Substitutions in a minibinder against a Parasphingorhabdus protein

The target was a carboxypeptidase-like regulatory domain-containing protein from Parasphingorhabdus sp.

Target sequence: MNEPDLLIKGQVVGEDGHGIGQALVTVEGSVNFPEIAMITDDAGNFSVRLPLGDCTLQASAPDKRHGSLKICPRSGASFRIIVR

Starting binder sequence: SDEEFEELIEIAREIAKSASSPAELAARLRDAGLNIFRLYREGNVYIVYFKFRGRRYRLTVEA

Co-folded model of the target and the binder:
């Protein structure tokens, strides 16, 4: 019973909806979740393969704004993390 | 150039020696000018994904 990894795509944005480049995105899940970090591109996009199960994405912008989003990864889903 | 690429790789290896987590390493590599987009830990190594001159690369460095 091996859980498949899912490709998760997301974008870090400000409250104005614009993408935030160079933001650090990390994943907090159960102890079995992989230790992963991502850096967003100029448009705020990132991607990662995550196992099934609830987790929390944490985003830190270079200007120190922060945001988090609790997700349950699923096929075809994309997520937007708002930093404030 | 090959020299610029190799310098970035050496910087990554040096920073990885002192980093305590994927998040710390990612932030320090970003600040050092490496265009990374994904990083995770696999056992006793970090797997670093970065772009250089429009191409994507995968680097393995010891944690």
């Amino acid at each position: 019973m091996n859980e498949p990894d899912l490709l998760i795509k997301g974008q870090v944005v400000g409250e104005d909806g614009h993408g935030i480049g160079q933001a650090l995105v990390t994943v907090e899940g159960s102890v079995n979740f992989p230790e992963i970090a991502m850096i967003t591109d100029d448009a705020g996009n990132f991607s990662v393969r995550l196992p099934l199960g609830d987790c929390t994405l944490q985003a830190s912008a270079p200007d120190k704004r922060h945001g988090s989003l609790k997700i349950c990864p699923r096929s075809g889903a994309s997520f937007r993390i708002i930093v404030r | 150039s090959d020299e610029e690429f190799e310098e970035l790789i050496e910087i990554a290896r040096e920073i990885a020696k002192s980093a305590s987590s994927p998040a710390e390493l990612a932030a320090r590599l970003r600040d050092a000018g490496l265009n990374i987009f994904r990083l995770y830990r696999e056992g006793n190594v970090y797997i670093v994904y970065f772009k250089f001159r429009g191409r994507r690369y995968r680097l393995t460095v010891e944690a």

All structures and binding effects were computed rather than measured, and may be mistaken.

Step 1. The thing to know about the binder substitutions Ala26 to Val, Arg38 to Asp and Leu39 to His is that together they weakened the predicted interaction. Originally, Ala26 in helix 2 lay against target Ile39, while in strand 1 Arg38 hydrogen-bonded to target Ser47 and Leu39 paired backbones with target Ala37. The variant docked differently, with none of the new residues keeping a steady contact.

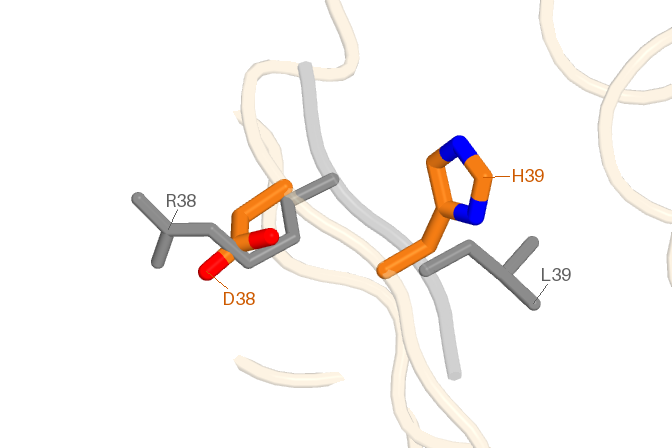
Arg38 to Asp and Leu39 to His, with the old binder laid onto the new pose, old side chains gray, new ones orange, and no target residue (otherwise blue) near enough to draw. Dashes in these pictures mark polar contacts in a single prediction; the text counts only contacts that most of the models share.

Step 2. Scoring placed Ala26 to Phe, Phe37 to Trp and Leu39 to Met far below the starting design. Binder Ala26 and the backbone of Phe37 had both met target Ile39; now no reliable complex emerged. Crowding by the larger rings was a plausible cause, though no substitution was isolated.

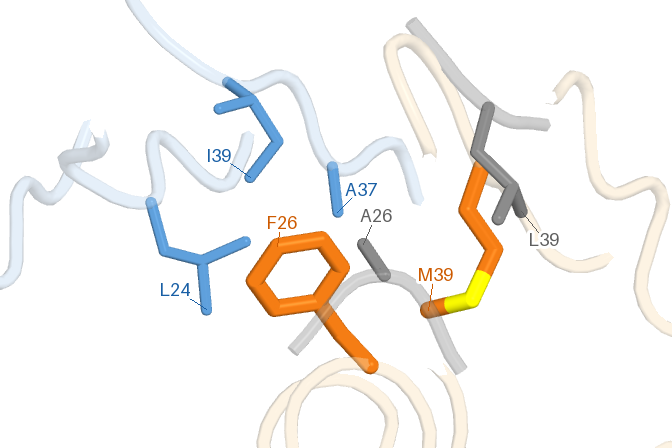
Leu39 to Met and Ala26 to Phe, with target Leu24, Ala37 and Ile39.

Step 3. The effect of Arg30 to Leu on predicted binding was a large reduction. From helix 2, the arginine had hydrogen-bonded to the backbone of target Gln22 and rested against target Gln22 and Ile39. With leucine the binder could not be placed confidently, suggesting that arginine's reach and polar tip mattered.

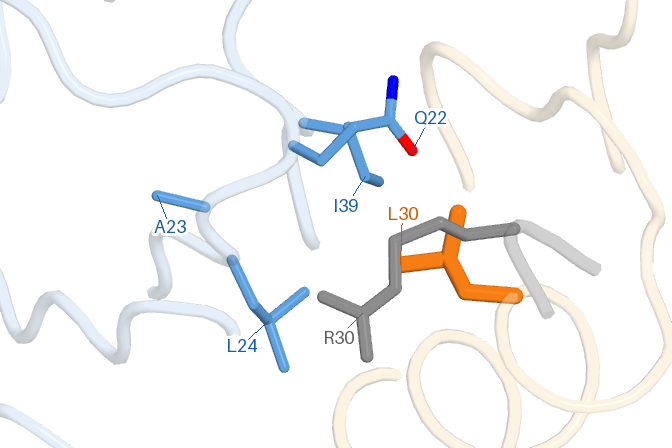
Arg30 to Leu, with target Gln22, Ala23, Leu24 and Ile39.

Step 4. Together, Arg30 to Met, Phe37 to Asp and Leu39 to Lys greatly weakened the modelled interaction, leaving no dependable pose. Methionine could not supply arginine's hydrogen bond to target Gln22, and the strand positions that had paired with target Ile39 and Ala37 now carried charges. Either might have hurt.

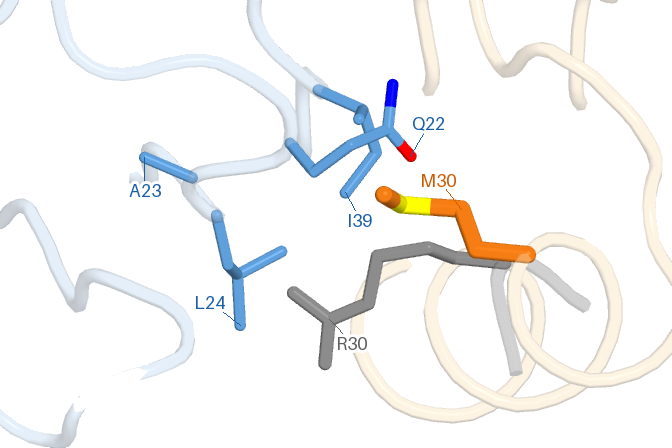
Arg30 to Met, laid onto the earlier design's pose, with target Gln22, Leu24 and Ile39.

Step 5. The prediction put Pro22 to Tyr, Ile36 to Trp and Arg41 to Lys far below the starting design. Binder Pro22 in helix 2 had leaned on target Glu35, binder Ile36 in a loop had touched target Ile39, and binder Arg41 had paired backbones with target Glu35. The docking became uncertain, perhaps because the aromatic replacements were too bulky.

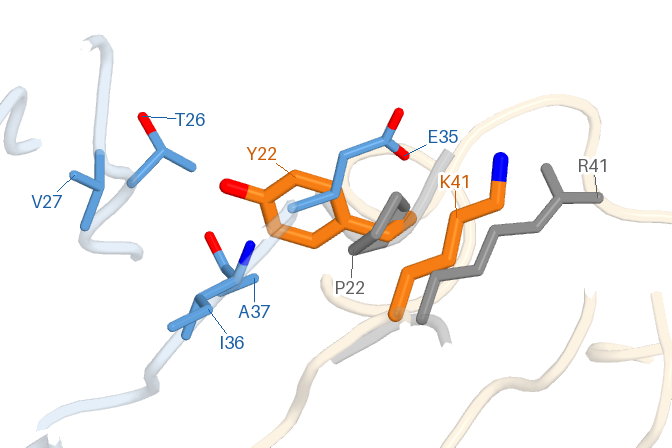
Pro22 to Tyr and Arg41 to Lys, laid onto the earlier design's pose, with target Thr26, Glu35 and Ile36.

Step 6. The computed effect of Phe37 to Leu, judged against the starting design, was a reduction in binding. Leucine kept the main-chain hydrogen bond to target Ile39, so the contacts did not explain the loss.

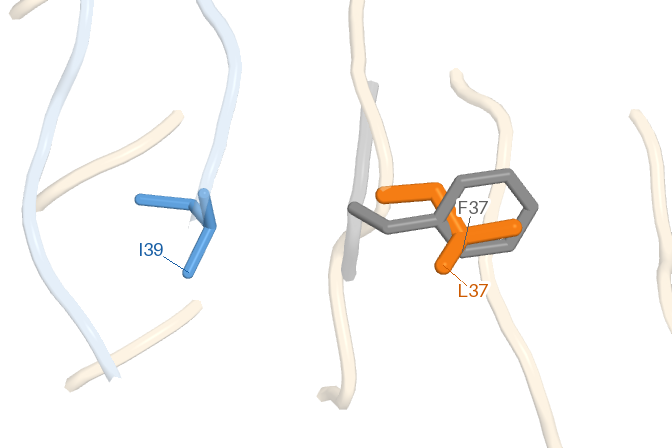
Phe37 to Leu, with target Ile39.

Step 7. The thing to know about Ile9 to Ala, Arg38 to Glu and Tyr40 to Arg is that they strengthened the predicted interaction, and all were carried forward. Binder position 38 traded hydrogen bonding to target Ser47 for packing against target Met38. Binder Arg40 lay against target Ile36, as the tyrosine had, and also hydrogen-bonded to the backbone of target Arg49. Binder Arg41 gained packing against target Glu35, while position 9, in helix 1, had no lasting contact before or after. The strand substitutions seemed the likelier contributors, but the credit could not be divided.

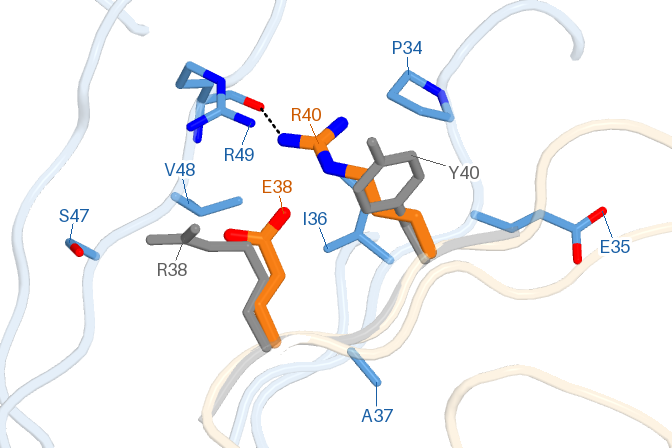
Arg38 to Glu and Tyr40 to Arg, with target Glu35, Ile36, Ser47 and Arg49.

Step 8. Scoring placed Glu38 to Tyr about level with the best design so far, and Glu38 stayed. The ring covered target Ile36 as well as Met38, while binder Pro22 and Leu39 gained packing against target Ile36 and Ala37, respectively. However, binder Arg40 lost its hydrogen bond to target Arg49, so gains and losses may have cancelled.

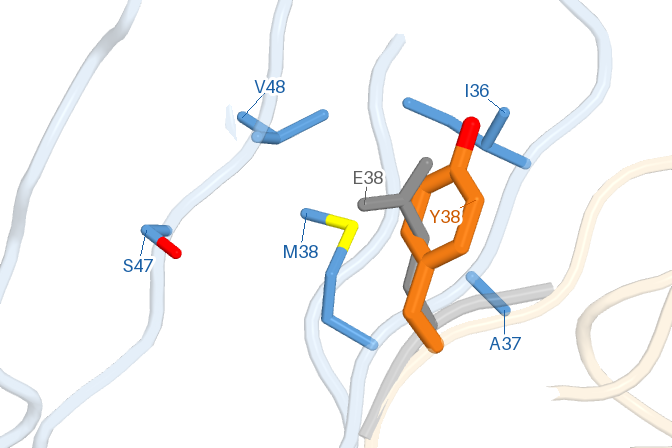
Glu38 to Tyr, with target Ile36, Met38 and Val48.

Step 9. The effect of Arg40 to Gly on predicted binding was roughly neutral, and the arginine was retained. Glycine only grazed target Glu35 and Ile36 and made no bond to target Arg49, but binder Pro22 and Glu38 now met target Ile36. The arginine side chain thus appeared dispensable, possibly because other residues compensated.

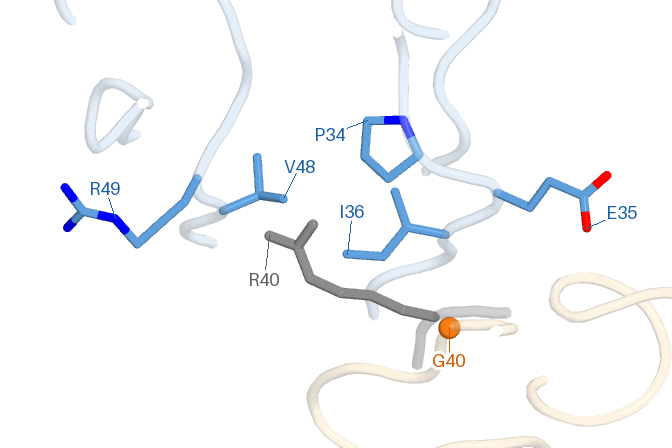
Arg40 to Gly, with target Glu35, Ile36 and Arg49.

Step 10. Combining Glu38 to Tyr, Arg40 to Tyr and Arg41 to Asp sharply weakened the modelled interaction. Binder Tyr38 contacted target Ile36, Met38 and Val48, while binder Tyr40 stayed on target Ile36 without bonding to target Arg49. Binder Asp41 preserved the backbone pairing but brought a negative charge close to target Glu35. Repulsion was a reasonable suspect, although the aspartate was never tested alone.

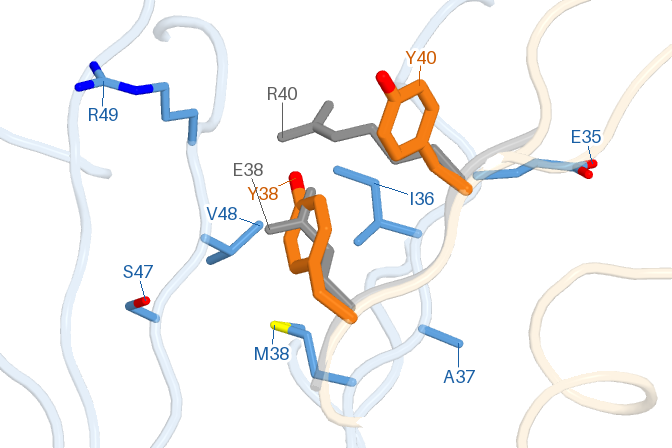
Glu38 to Tyr and Arg40 to Tyr, with target Ile36, Met38, Val48 and Arg49.

Step 11. The calculation ranked Ala23 to Lys, Phe37 to Glu and Glu38 to Arg below the best design so far. In helix 2, Lys23 settled against target Leu24 and Thr26, which alanine had only brushed. Binder Glu37 still paired with target Ile39 and binder Arg38 still touched target Met38, but the bond from binder Arg40 to target Arg49 disappeared. That loss had been tolerated before, so the altered charges may have mattered more.

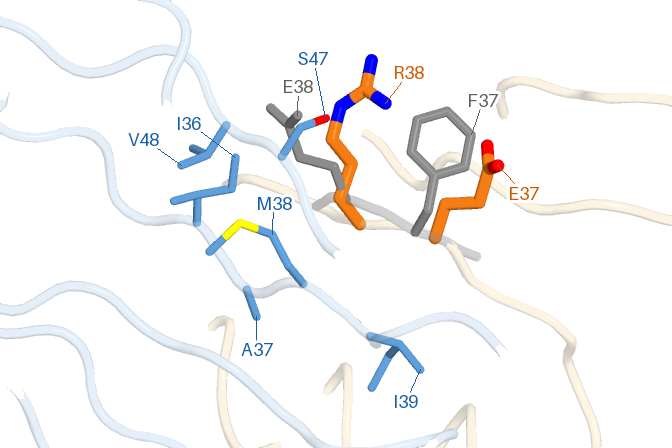
Glu38 to Arg and Phe37 to Glu, with target Ile36, Met38 and Ile39.

Step 12. The effect of Arg30 to Gln, Arg40 to Met and Tyr49 to Phe was a large drop in predicted binding. Binder Gln30 still touched target Ile39 and hydrogen-bonded to target Gln22, but no longer to its backbone. Binder Met40, joined by Glu38, lay against target Ile36, while the bond to target Arg49 and the packing of binder Arg41 against target Glu35 were lost. Binder position 49, in strand 2, made no persistent contact either way. As in step 3, losing Arg30 was a likely contributor.

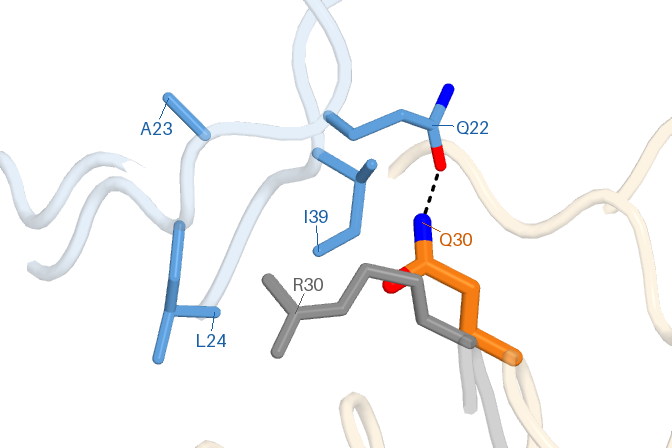
Arg30 to Gln, with target Gln22, Ala23, Leu24 and Ile39.

Step 13. The thing to know about Arg30 to Leu, Ile36 to Met and Leu39 to Glu is that they severely weakened the computed interaction. The binder shifted to another pose, and these positions lost their hold on target Gln22, Ile39 and Ala37. Leu30 had been very damaging alone in the starting design and might have sufficed here.

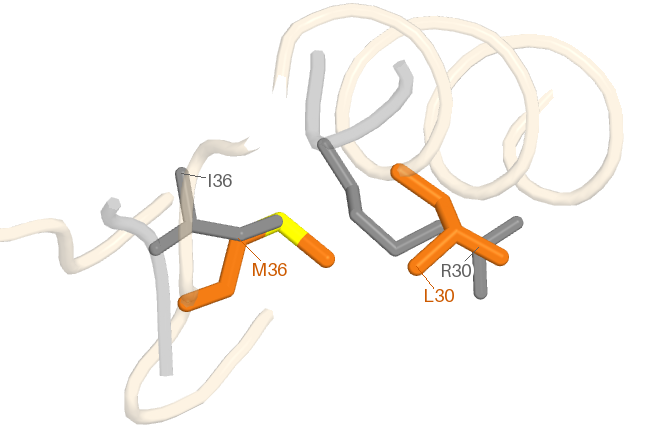
Arg30 to Leu and Ile36 to Met, with the old binder laid onto the new pose and no target residue near enough to draw.

Step 14. Scoring of Phe37 to Leu, now made in the step 7 design, placed it about level with that design, and Phe37 stayed. The backbone bond to target Ile39 persisted; binder Glu38 gained packing against target Ile36, and binder Arg41 lost its packing against target Glu35. Set beside step 6, this suggested that leucine's cost depended on the surrounding sequence.

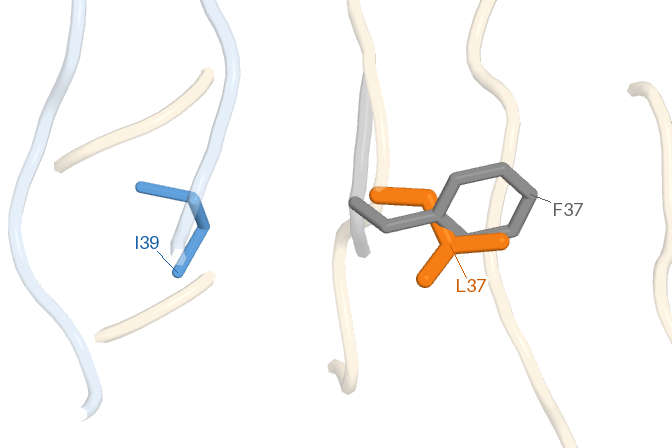
Phe37 to Leu, with target Ile39.

Step 15. The predicted effect of Ile36 to Met, Phe37 to Asn and Tyr49 to His was weaker binding. Binder Met36 still lay against target Ile39, binder Asn37 kept the backbone pairing, and binder His49 made no regular contact. The contacts offered no explanation, though asparagine generally favors strands less than phenylalanine does.

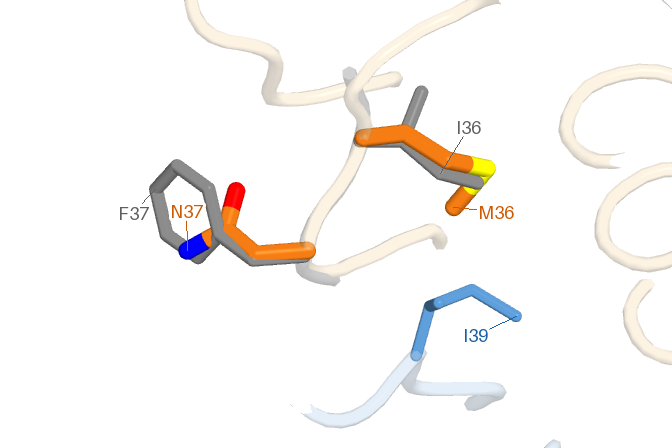
Phe37 to Asn and Ile36 to Met, with target Ile39.

Step 16. Changing Leu39 to Ile strengthened the predicted interaction, and the substitution was kept. The backbone bond to target Ala37 remained, and neighboring binder Glu38 gained packing against target Ile36. Beta-branched side chains suit strands, so isoleucine may have steadied the pairing.

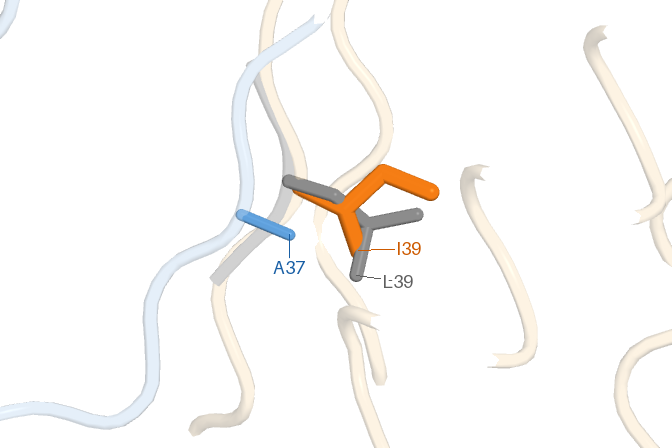
Leu39 to Ile, with target Ala37.

The best design overall carried Ile9 to Ala, Arg38 to Glu, Leu39 to Ile and Tyr40 to Arg. Its predicted binding ranked far above that of the starting design, and its interface was modelled with confidence.

Final binder sequence: SDEEFEELAEIAREIAKSASSPAELAARLRDAGLNIFEIRREGNVYIVYFKFRGRRYRLTVEA

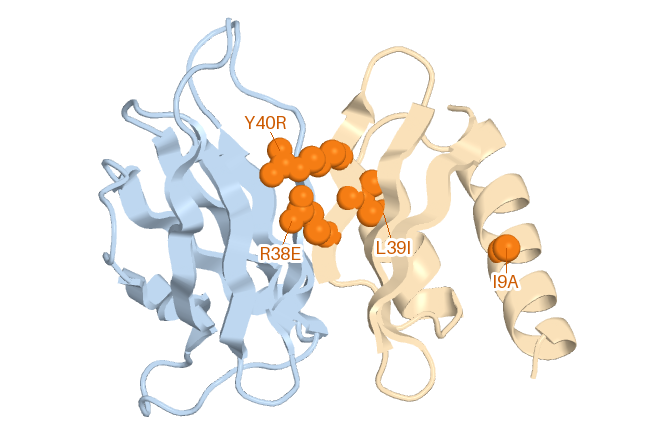
The whole final complex, with the target pale blue, the binder pale orange and side chains that differ from the start as orange spheres.

The predictions favored a binder strand pairing its backbone at positions 37, 39 and 41 with target Ile39, Ala37 and Glu35. Along that binder strand, isoleucine beat leucine at 39, and phenylalanine was the safest choice at 37. Glutamate or tyrosine served at 38, against target Ile36 and Met38. Binder Arg40 reached the backbone of target Arg49, although glycine did about as well, and binder Arg41 suited the acidic target Glu35.

Beyond the strand, the predictions most clearly favored binder Arg30, long and polar enough to bond to the backbone of target Gln22; every variant lacking it fared far worse. The best design also kept the small Ala26 and hydrophobic Ile36 against target Ile39, and Pro22 against target Glu35. The things to avoid in the binder, on the weaker evidence of combined substitutions, were added bulk at 22, 26 and 36, charged or polar side chains at 37 and 39, and an acid at 41.